# Nanobody variants against bacterial DNA primase

Target, bacterial DNA primase: MEPQVIHLDIAKMPLTDFMKALGQEHPVAADGDLRIYNSPYDSSAKGTMVINVRTNLWRDTKSGANGGIYDLAYEMTGCANKSELNRYIAGEMNALQKKQLKAEEKTEPPKPKRKMRL

Starting nanobody, numbered sequentially along its chain: ELQLVESGGGLVQAGGSLTVSCAASGFAMRRMTMGWSRQAPGKERELVAGINVFGTADYADTVKGRFTISRDNAKNTLYLQMNSLKPEDTAMYYCARPRGARGLFNLEKWYWGQGTQVTVSG

Predicted structure:
Amino acid sequence: MEPQVIHLDIAKMPLTDFMKALGQEHPVAADGDLRIYNSPYDSSAKGTMVINVRTNLWRDTKSGANGGIYDLAYEMTGCANKSELNRYIAGEMNALQKKQLKAEEKTEPPKPKRKMRL
Amino acid sequence: ELQLVESGGGLVQAGGSLTVSCAASGFAMRRMTMGWSRQAPGKERELVAGINVFGTADYADTVKGRFTISRDNAKNTLYLQMNSLKPEDTAMYYCARPRGARGLFNLEKWYWGQGTQVTVSG
């Protein structure tokens, strides 16, 4: 049996989820469809990243940069190769998922009776 | 707050070796391209080594084969191993990070640390 490649539609991934992966758990402000964030790539730029959750597009009010998830990944990496951008986005989302699963395990009622599983 | 703190500089004889380190805080180093730049007195700052988010390294021709950039993402620390040092390698060495793709080729717009002095005698 050949392995199946799970198609991850990165272009449809919500930018707000990607912002969580980039260390921005919550926007600093919200107004209707807009979510305002600090820049994930320019630490001096506070409140400059505007994400429209309806269109899934962002705009940097300081630099004028804008686009979708690939354009944001480009700003983070400097890489224009789409295969590399896919790998970066998927890698950061996978790391977020692992962090969230560990947090859920710590807050759930203990179902296993053993304390020494690992 | 973003901080980059270099250490490990010093005086070394020509032909010798030295490793400088950079401790980063305020961001996860794995998410961004990192680099080492240097500035000798009276000269412009130059990028001598870079490492991208996938661990691919590149070097200035003047140091290729002698310098090795690496990083430990778990420790949030960047390294530069410098071998076969020459007097012309004497400079202040800075850990550096870009502010996004727009400034990638304008080193003066990068975040930098305070630097660590490397002096090669002989």
């Amino acid at each position: 049996m050949e392995p199946q490649v799970i198609h991850l539609d990165i272009a449809k991934m919500p930018l707000t989820d990607f912002m969580k992966a980039l260390g921005q758990e919550h926007p600093v402000a919200a107004d209707g469809d807009l979510r305002i964030y600090n820049s994930p790539y320019d630490s001096s730029a506070k409140g400059t990243m505007v994400i429209n959750v309806r269109t899934n597009l962002w705009r940097d009010t300081k630099s004028g940069a804008n686009g979708g998830i690939y354009d944001l990944a480009y700003e983070m990496t400097g890489c224009a190769n789409k295969s590399e951008l896919n790998r970066y986005i998927a890698g950061e989302m996978n790391a977020l998922q692992k962090k969230q699963l560990k947090a859920e395990e710590k807050t759930e009622p203990p179902k296993p009776k053993r304390k020494m599983r690992l | 707050e973003l901080q980059l703190v270099e250490s490990g500089g010093g005086l070394v004889q020509a032909g010798g070796s030295l490793t400088v380190s950079c401790a980063a805080s305020g961001f996860a180093m794995r998410r961004m391209t990192m680099g080492w730049s240097r500035q000798a007195p009276g000269k412009e700052r130059e990028l001598v080594a870079g490492i991208n988010v996938f661990g691919t390294a590149d070097y200035a021709d003047t140091v290729k084969g002698r310098f090795t950039i690496s990083r430990d993402n778990a420790k949030n620390t960047l390294y530069l191993q410098m071998n076969s040092l020459k007097p012309e390698d004497t400079a202040m060495y800075y850990c550096a990070r870009p502010r996004g793709a727009r400034g990638l080729f304008n080193l003066e717009k990068w975040y930098w640390g305070q630097g660590t002095q490397v002096t090669v005698s002989g």

All structures and outcomes here are computed, and none rests on a binding measurement.

## Leucine for Arg99, tyrosine for Arg102

The binder takes leucine in place of Arg99 and tyrosine in place of Arg102, both in CDR3. Arg99 forms a salt bridge with target Asp42 and hydrogen-bonds to target Ser44, while Arg102 rests on target Ala65. Following these changes, predicted binding is worse than for the starting design, which remains the template for further changes. No reliable pose emerges to show which change is responsible.

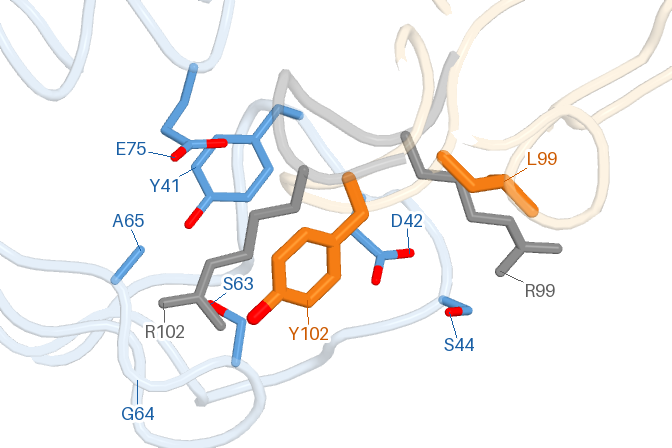
Leu99 and Tyr102 (orange) overlaid on the earlier pose's arginines (gray), near target Asp42, Ser44 and Ala65 (blue). Only one of the repeated predictions is pictured each time, with dashes for its possible hydrogen bonds; the discussion ignores those that don't recur across predictions.

## Proline for Val53, glycine for Ala101

This variant has proline in place of Val53 (CDR2) and glycine in place of Ala101 (CDR3). Val53 contacts target Thr77 and Tyr88; Ala101 nestles against target Tyr74 and Glu75, its backbone hydrogen-bonding to the latter. So changed, the binder is expected to bind less strongly. Its placement is uncertain, but both changes could disturb packing and loop shape.

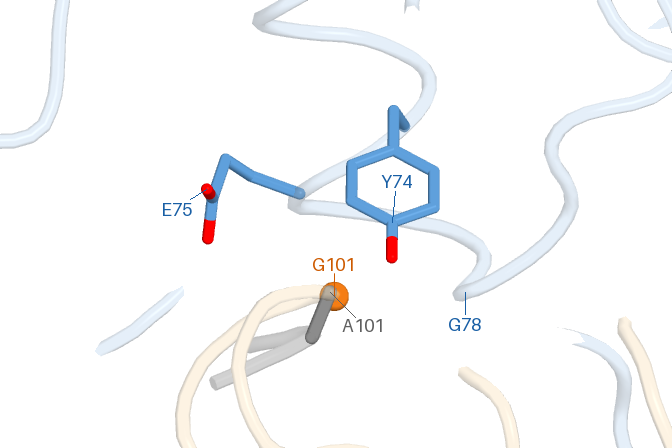
Glycine in place of Ala101, near target Tyr74 and Glu75.

## Alanine for Tyr111

Alanine goes in place of Tyr111, a CDR3 residue that hydrogen-bonds to target Asp42 and the backbone of target Ser43 and Ser44. The variant is predicted to outperform the template, and replaces it. Ala111 makes no lasting contact, so perhaps the bulky ring costs more beside this polar loop than its hydrogen bonds return.

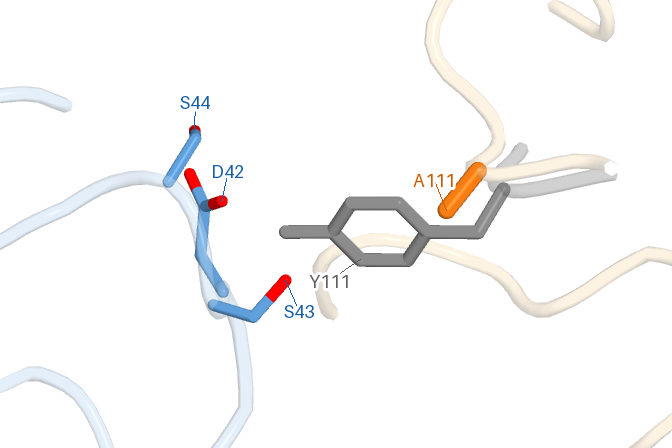
Alanine in place of Tyr111, with target Asp42, Ser43 and Ser44.

## Glycine for Ala101

The only change is glycine in place of Ala101, which sits against target Tyr74 and Glu75. Following it, modelled binding is far worse than the template's, with no dependable pose. Losing the methyl group probably removes close packing and loosens the backbone.

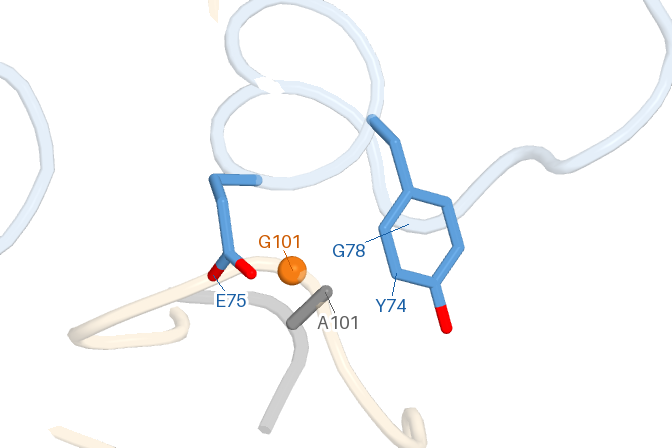
Glycine in place of Ala101, beside target Tyr74, Glu75 and Gly78.

## Lysine for Arg30, phenylalanine for Gly100

The binder receives lysine in place of Arg30 (CDR1), which pairs with target Glu92, and phenylalanine in place of Gly100 (CDR3), which grazes target Tyr41 and Glu75. With these changes, it is expected to bind far less strongly. The pose is unresolved; the ring may crowd the loop, or lysine may pair less well than arginine.

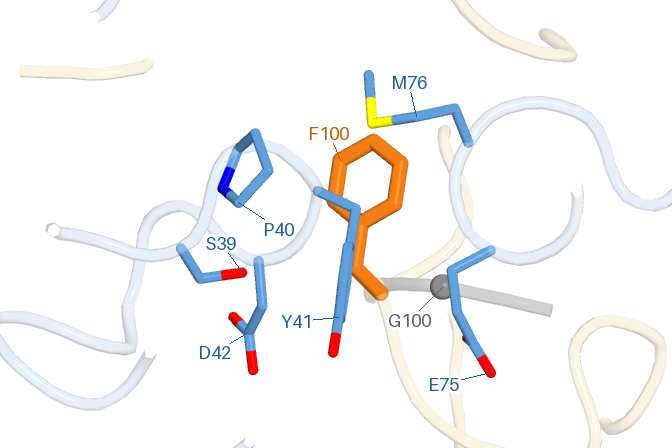
Phenylalanine in place of Gly100, overlaid on the earlier pose near target Tyr41 and Glu75.

## Phenylalanine for Met32, methionine for Arg99

Phenylalanine goes in place of Met32 (CDR1), which touches target Tyr41 and Met76, and methionine in place of Arg99, the salt-bridge partner of target Asp42. In prediction, this variant far outperforms the template, and both changes carry forward.

Phe32 keeps the same partners, Met99 lies along target Asp42 and Ser43, and binder Arg31 gains packing against target Glu92. An aromatic ring may fill the hydrophobic patch better, and methionine may cover the loop without burying a charge, but neither change can be credited alone.

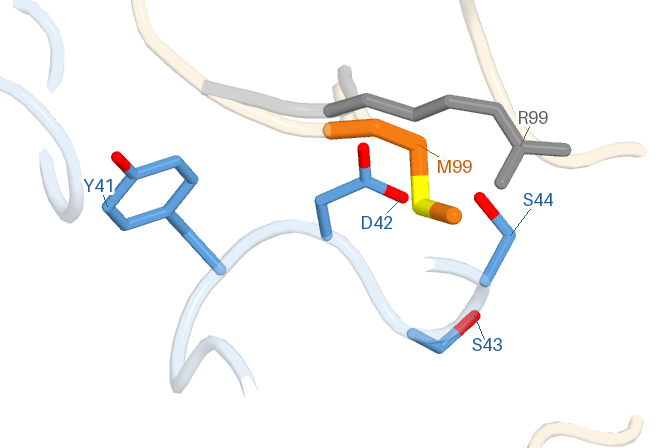
Methionine in place of Arg99, near target Asp42 and Ser43.

## Lysine for Arg31, asparagine for Phe54

This variant has lysine in place of Arg31 (CDR1) and asparagine in place of Phe54 (CDR2). Arg31 bonds to the backbone of target Ala21 and Leu22 and pairs with target Glu92; Phe54 covers target Glu84, Arg87 and Tyr88. Following these changes, predicted binding is far worse.

The pose shifts: Lys31 keeps the salt bridge but loses target Leu22, Asn54 only brushes target Glu84, and binder Phe32 leaves target Tyr41. Losing arginine's branched donor group, the aromatic cover, or both is the likely cause.

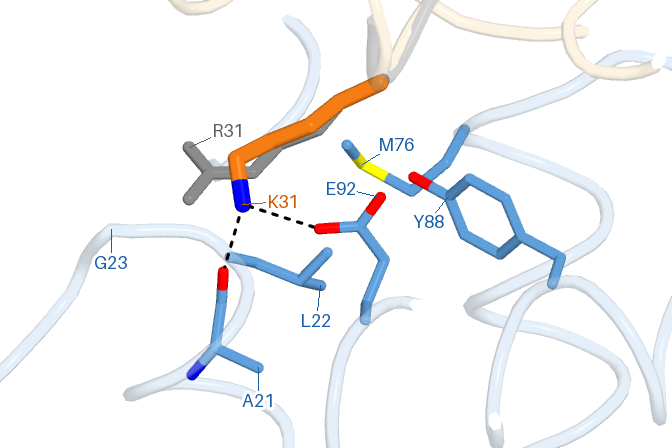
Lysine in place of Arg31, near target Ala21, Leu22 and Glu92.

## Tyrosine for Thr33, glycine for Ala101

Tyrosine goes in place of Thr33 (CDR1), which hydrogen-bonds to the backbone of target Thr77, and glycine in place of Ala101, which contacts target Tyr74 and Glu75. So changed, the binder is expected to bind far less strongly. Tyr33 hardly meets the target, and Gly101 makes backbone hydrogen bonds but loses the packing. Either loss could contribute.

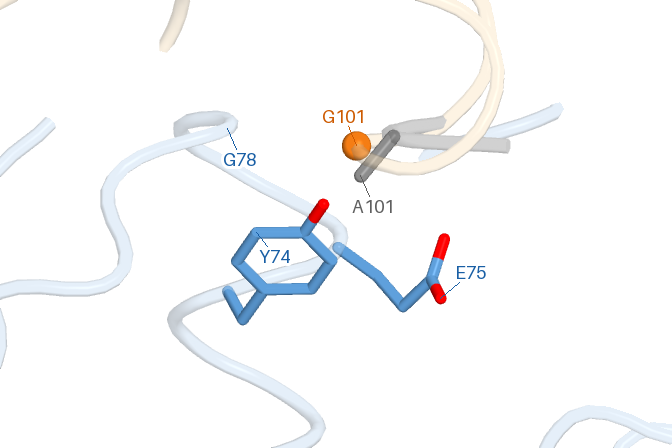
Glycine in place of Ala101, with target Tyr74 and Glu75.

## Isoleucine for Met29, glycine for Ala101

The binder takes isoleucine in place of Met29 (CDR1), which has no stable contact, and glycine in place of Ala101, beside target Tyr74 and Glu75. It is predicted to underperform the template by a wide margin. Ile29 also stays uninvolved, and Gly101 again hydrogen-bonds without packing, making the missing methyl the likelier cause.

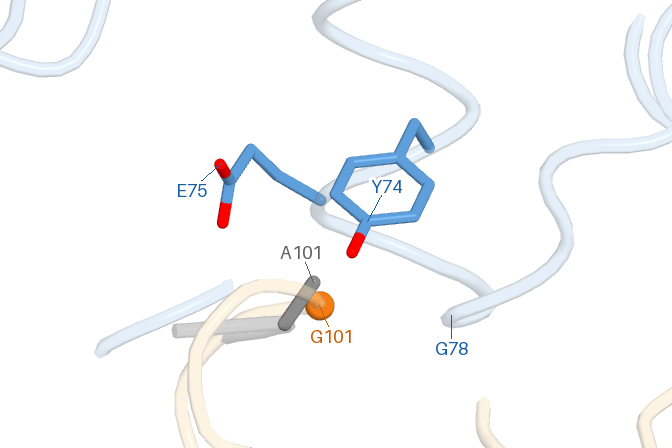
Glycine in place of Ala101, near target Tyr74, Glu75 and Gly78.

## Valine for Arg31, leucine for Phe32

Valine goes in place of Arg31, which links target Ala21, Leu22 and Glu92, and leucine in place of Phe32, which rests on target Tyr41 and Met76. Following these changes, computed binding is far worse, and no trustworthy pose results. Valine cannot reproduce arginine's side-chain bonds, and leucine may underfill the patch.

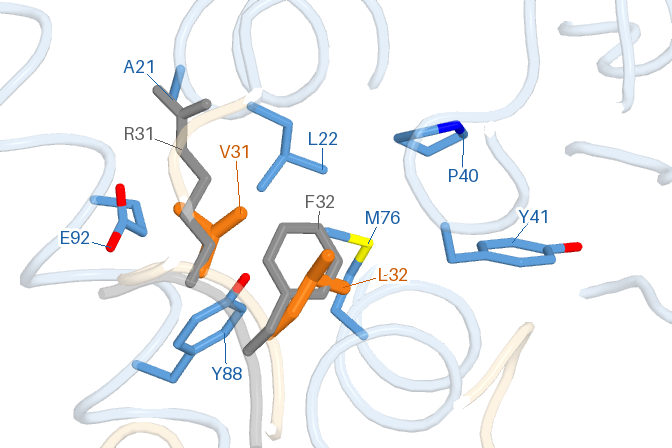
Valine and leucine in place of Arg31 and Phe32, near target Leu22, Tyr41, Met76 and Glu92.

## Lysine for Arg30, tryptophan for Pro98

This variant has lysine in place of Arg30, a partner of target Glu92, and tryptophan in place of Pro98 (CDR3), which skims target Tyr41. With both, the binder is expected to bind far less strongly. It cannot be placed reliably; tryptophan may distort CDR3, though lysine could also contribute.

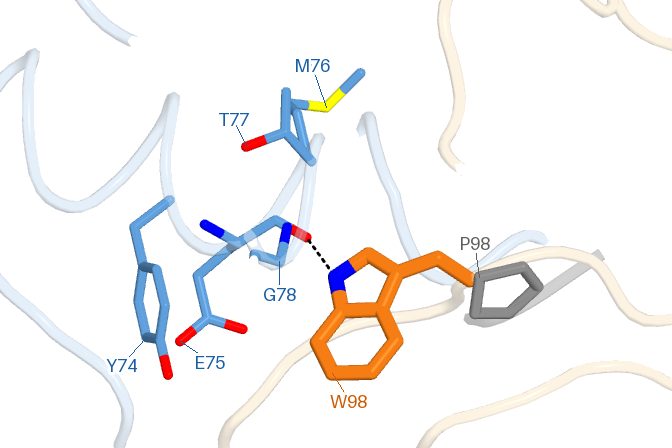
Tryptophan in place of Pro98, with target Glu75, Met76 and Thr77.

## Serine for Arg30, leucine for Phe32

The binder receives serine in place of Arg30, which pairs with target Glu92, and leucine in place of Phe32, which contacts target Tyr41 and Met76. In prediction it falls far short of the template, with no settled pose. Serine cannot form the salt bridge and leucine lacks the flat ring, so either may be responsible.

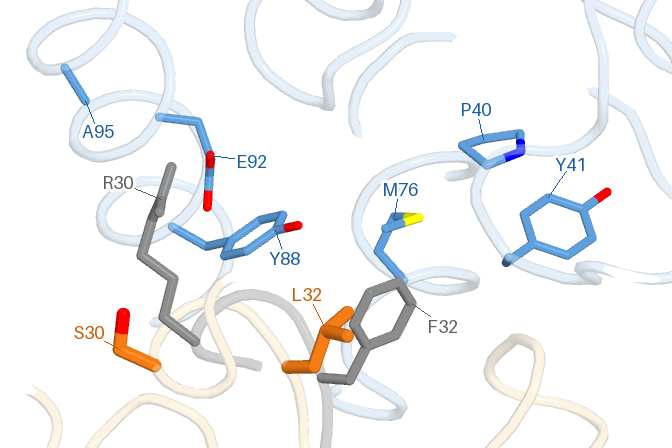
Serine and leucine in place of Arg30 and Phe32, near target Tyr41, Met76 and Glu92.

## Arginine for Met99, glycine for Ala101

Arginine returns in place of Met99, which lies on target Asp42 and Ser43, alongside glycine in place of Ala101, which touches target Tyr74 and Glu75. Following these changes, predicted binding is far worse. Arg99 regains its salt bridge, but that apparently cannot offset the lost packing.

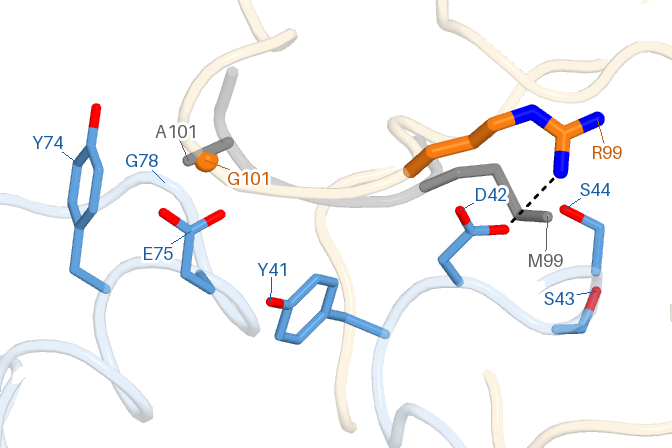
Arginine and glycine in place of Met99 and Ala101, near target Asp42, Tyr74 and Glu75.

## Serine for Thr56

Serine goes in place of Thr56, a CDR2 residue without a persistent contact. So changed, the binder is expected to bind about as strongly, and the template stays. Ser56 is likewise uninvolved, which probably explains the tolerance. Binder Arg102 loses its contact with target Ala65 at no evident cost.

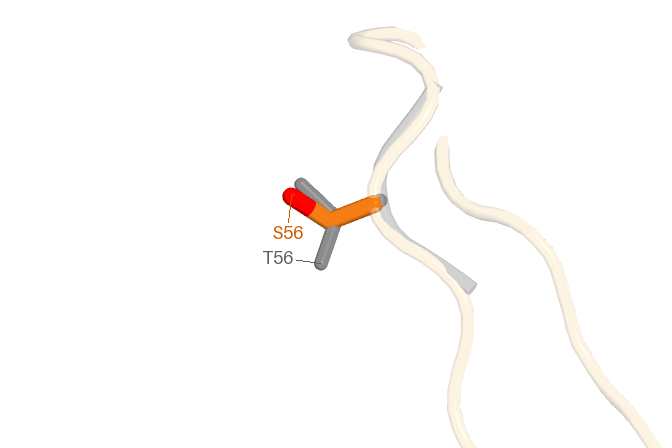
Serine in place of Thr56, with no target residue close enough to draw.

## Proline for Thr33, glycine for Phe105

The binder takes proline in place of Thr33, which bonds to the backbone of target Thr77, and glycine in place of Phe105 (CDR3), which has no regular target partner. It is predicted to outperform the template, and both changes carry forward.

Pro33 trades the hydrogen bond for packing against target Thr77, while Gly105 makes no lasting contact. Proline may steady CDR1, or glycine may relax CDR3; their contributions are not separated.

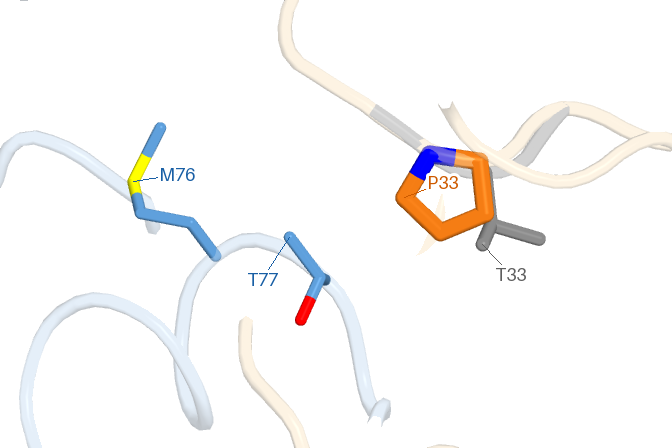
Proline in place of Thr33, near target Met76 and Thr77.

## Glutamine for Val53, threonine for Arg102

This variant has glutamine in place of Val53, which contacts target Thr77 and Tyr88, and threonine in place of Arg102, which reaches target Ala65 and the backbone of target Ser63. Following these changes, modelled binding is far worse, with no credible pose. Glutamine may be too long and polar for its site, or threonine too short.

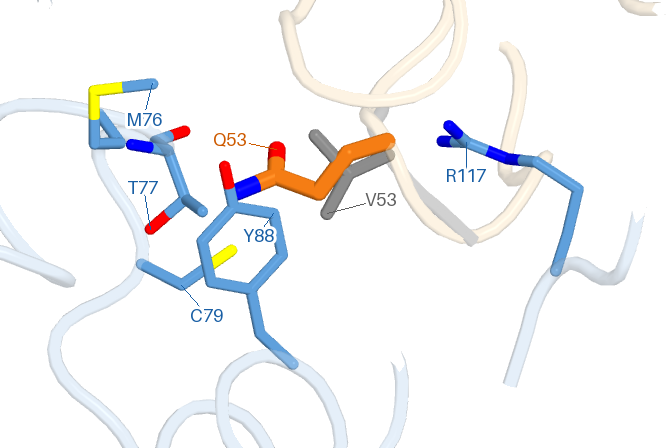
Glutamine in place of Val53, overlaid on the earlier pose near target Thr77 and Tyr88.

## Asparagine for Arg31

Asparagine goes in place of Arg31, which engages target Ala21, Leu22, Tyr88 and Glu92. So changed, the binder is expected to bind less strongly. The pose shifts, and Asn31 hydrogen-bonds to target Tyr88 and Glu92 but loses the salt bridge and both other partners. Arginine's reach and charge probably both matter.

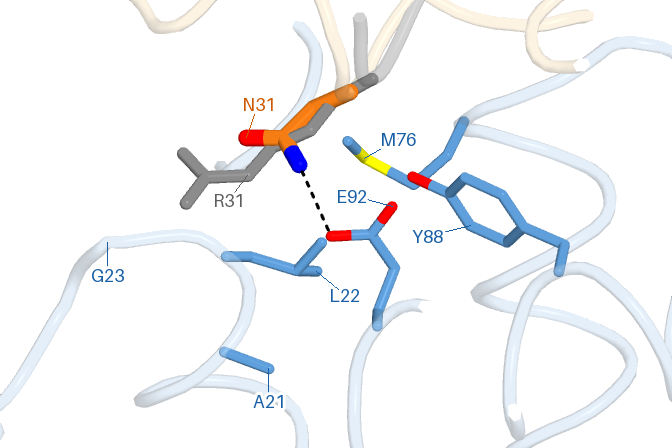
Asparagine in place of Arg31, with target Ala21, Leu22, Tyr88 and Glu92.

## The resulting design and what the target favors

The best design carries Phe32, Pro33, Met99, Gly105 and Ala111, and is predicted to bind far better than the start, with a confidently modelled interface.

Final sequence: ELQLVESGGGLVQAGGSLTVSCAASGFAMRRFPMGWSRQAPGKERELVAGINVFGTADYADTVKGRFTISRDNAKNTLYLQMNSLKPEDTAMYYCARPMGARGLGNLEKWAWGQGTQVTVSG

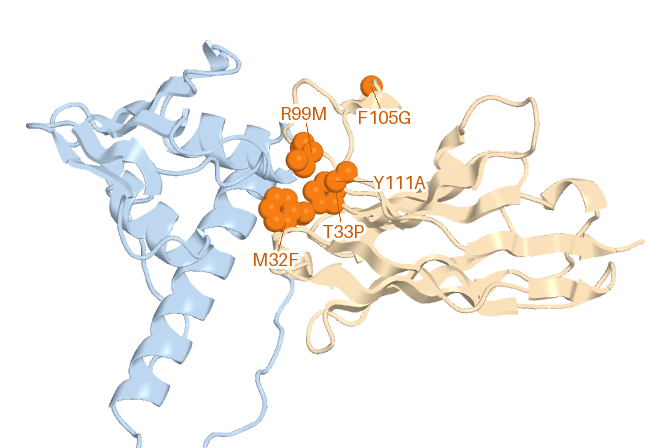
The final complex, with the target pale blue, the binder pale orange and side chains differing from the start as orange spheres.

In CDR1, the predictions favor a long, positively charged donor at binder position 31, where arginine joins target Glu92 to the backbone of target Ala21 and Leu22. Beside it they favor arginine at 30, an aromatic ring at 32 against target Tyr41 and Met76, and proline at 33. In CDR2, hydrophobic Val53 and Phe54 cover the helical surface around target Tyr88. Except at 31, these preferences rest on paired changes.

In CDR3, the predictions favor alanine at 101 against target Tyr74 and Glu75, and a small side chain at 111. Methionine at 99 suits the loop around target Asp42, at least alongside binder Phe32, so a salt bridge there appears dispensable. Binder Arg97, never varied, and Arg102 donate hydrogen bonds to the target's backbone.

The predictions argue most directly against glycine at 101 and a short, neutral residue at 31. Less certainly, they disfavor bulky rings at 98 or 100 and polar replacements at 53 or 54.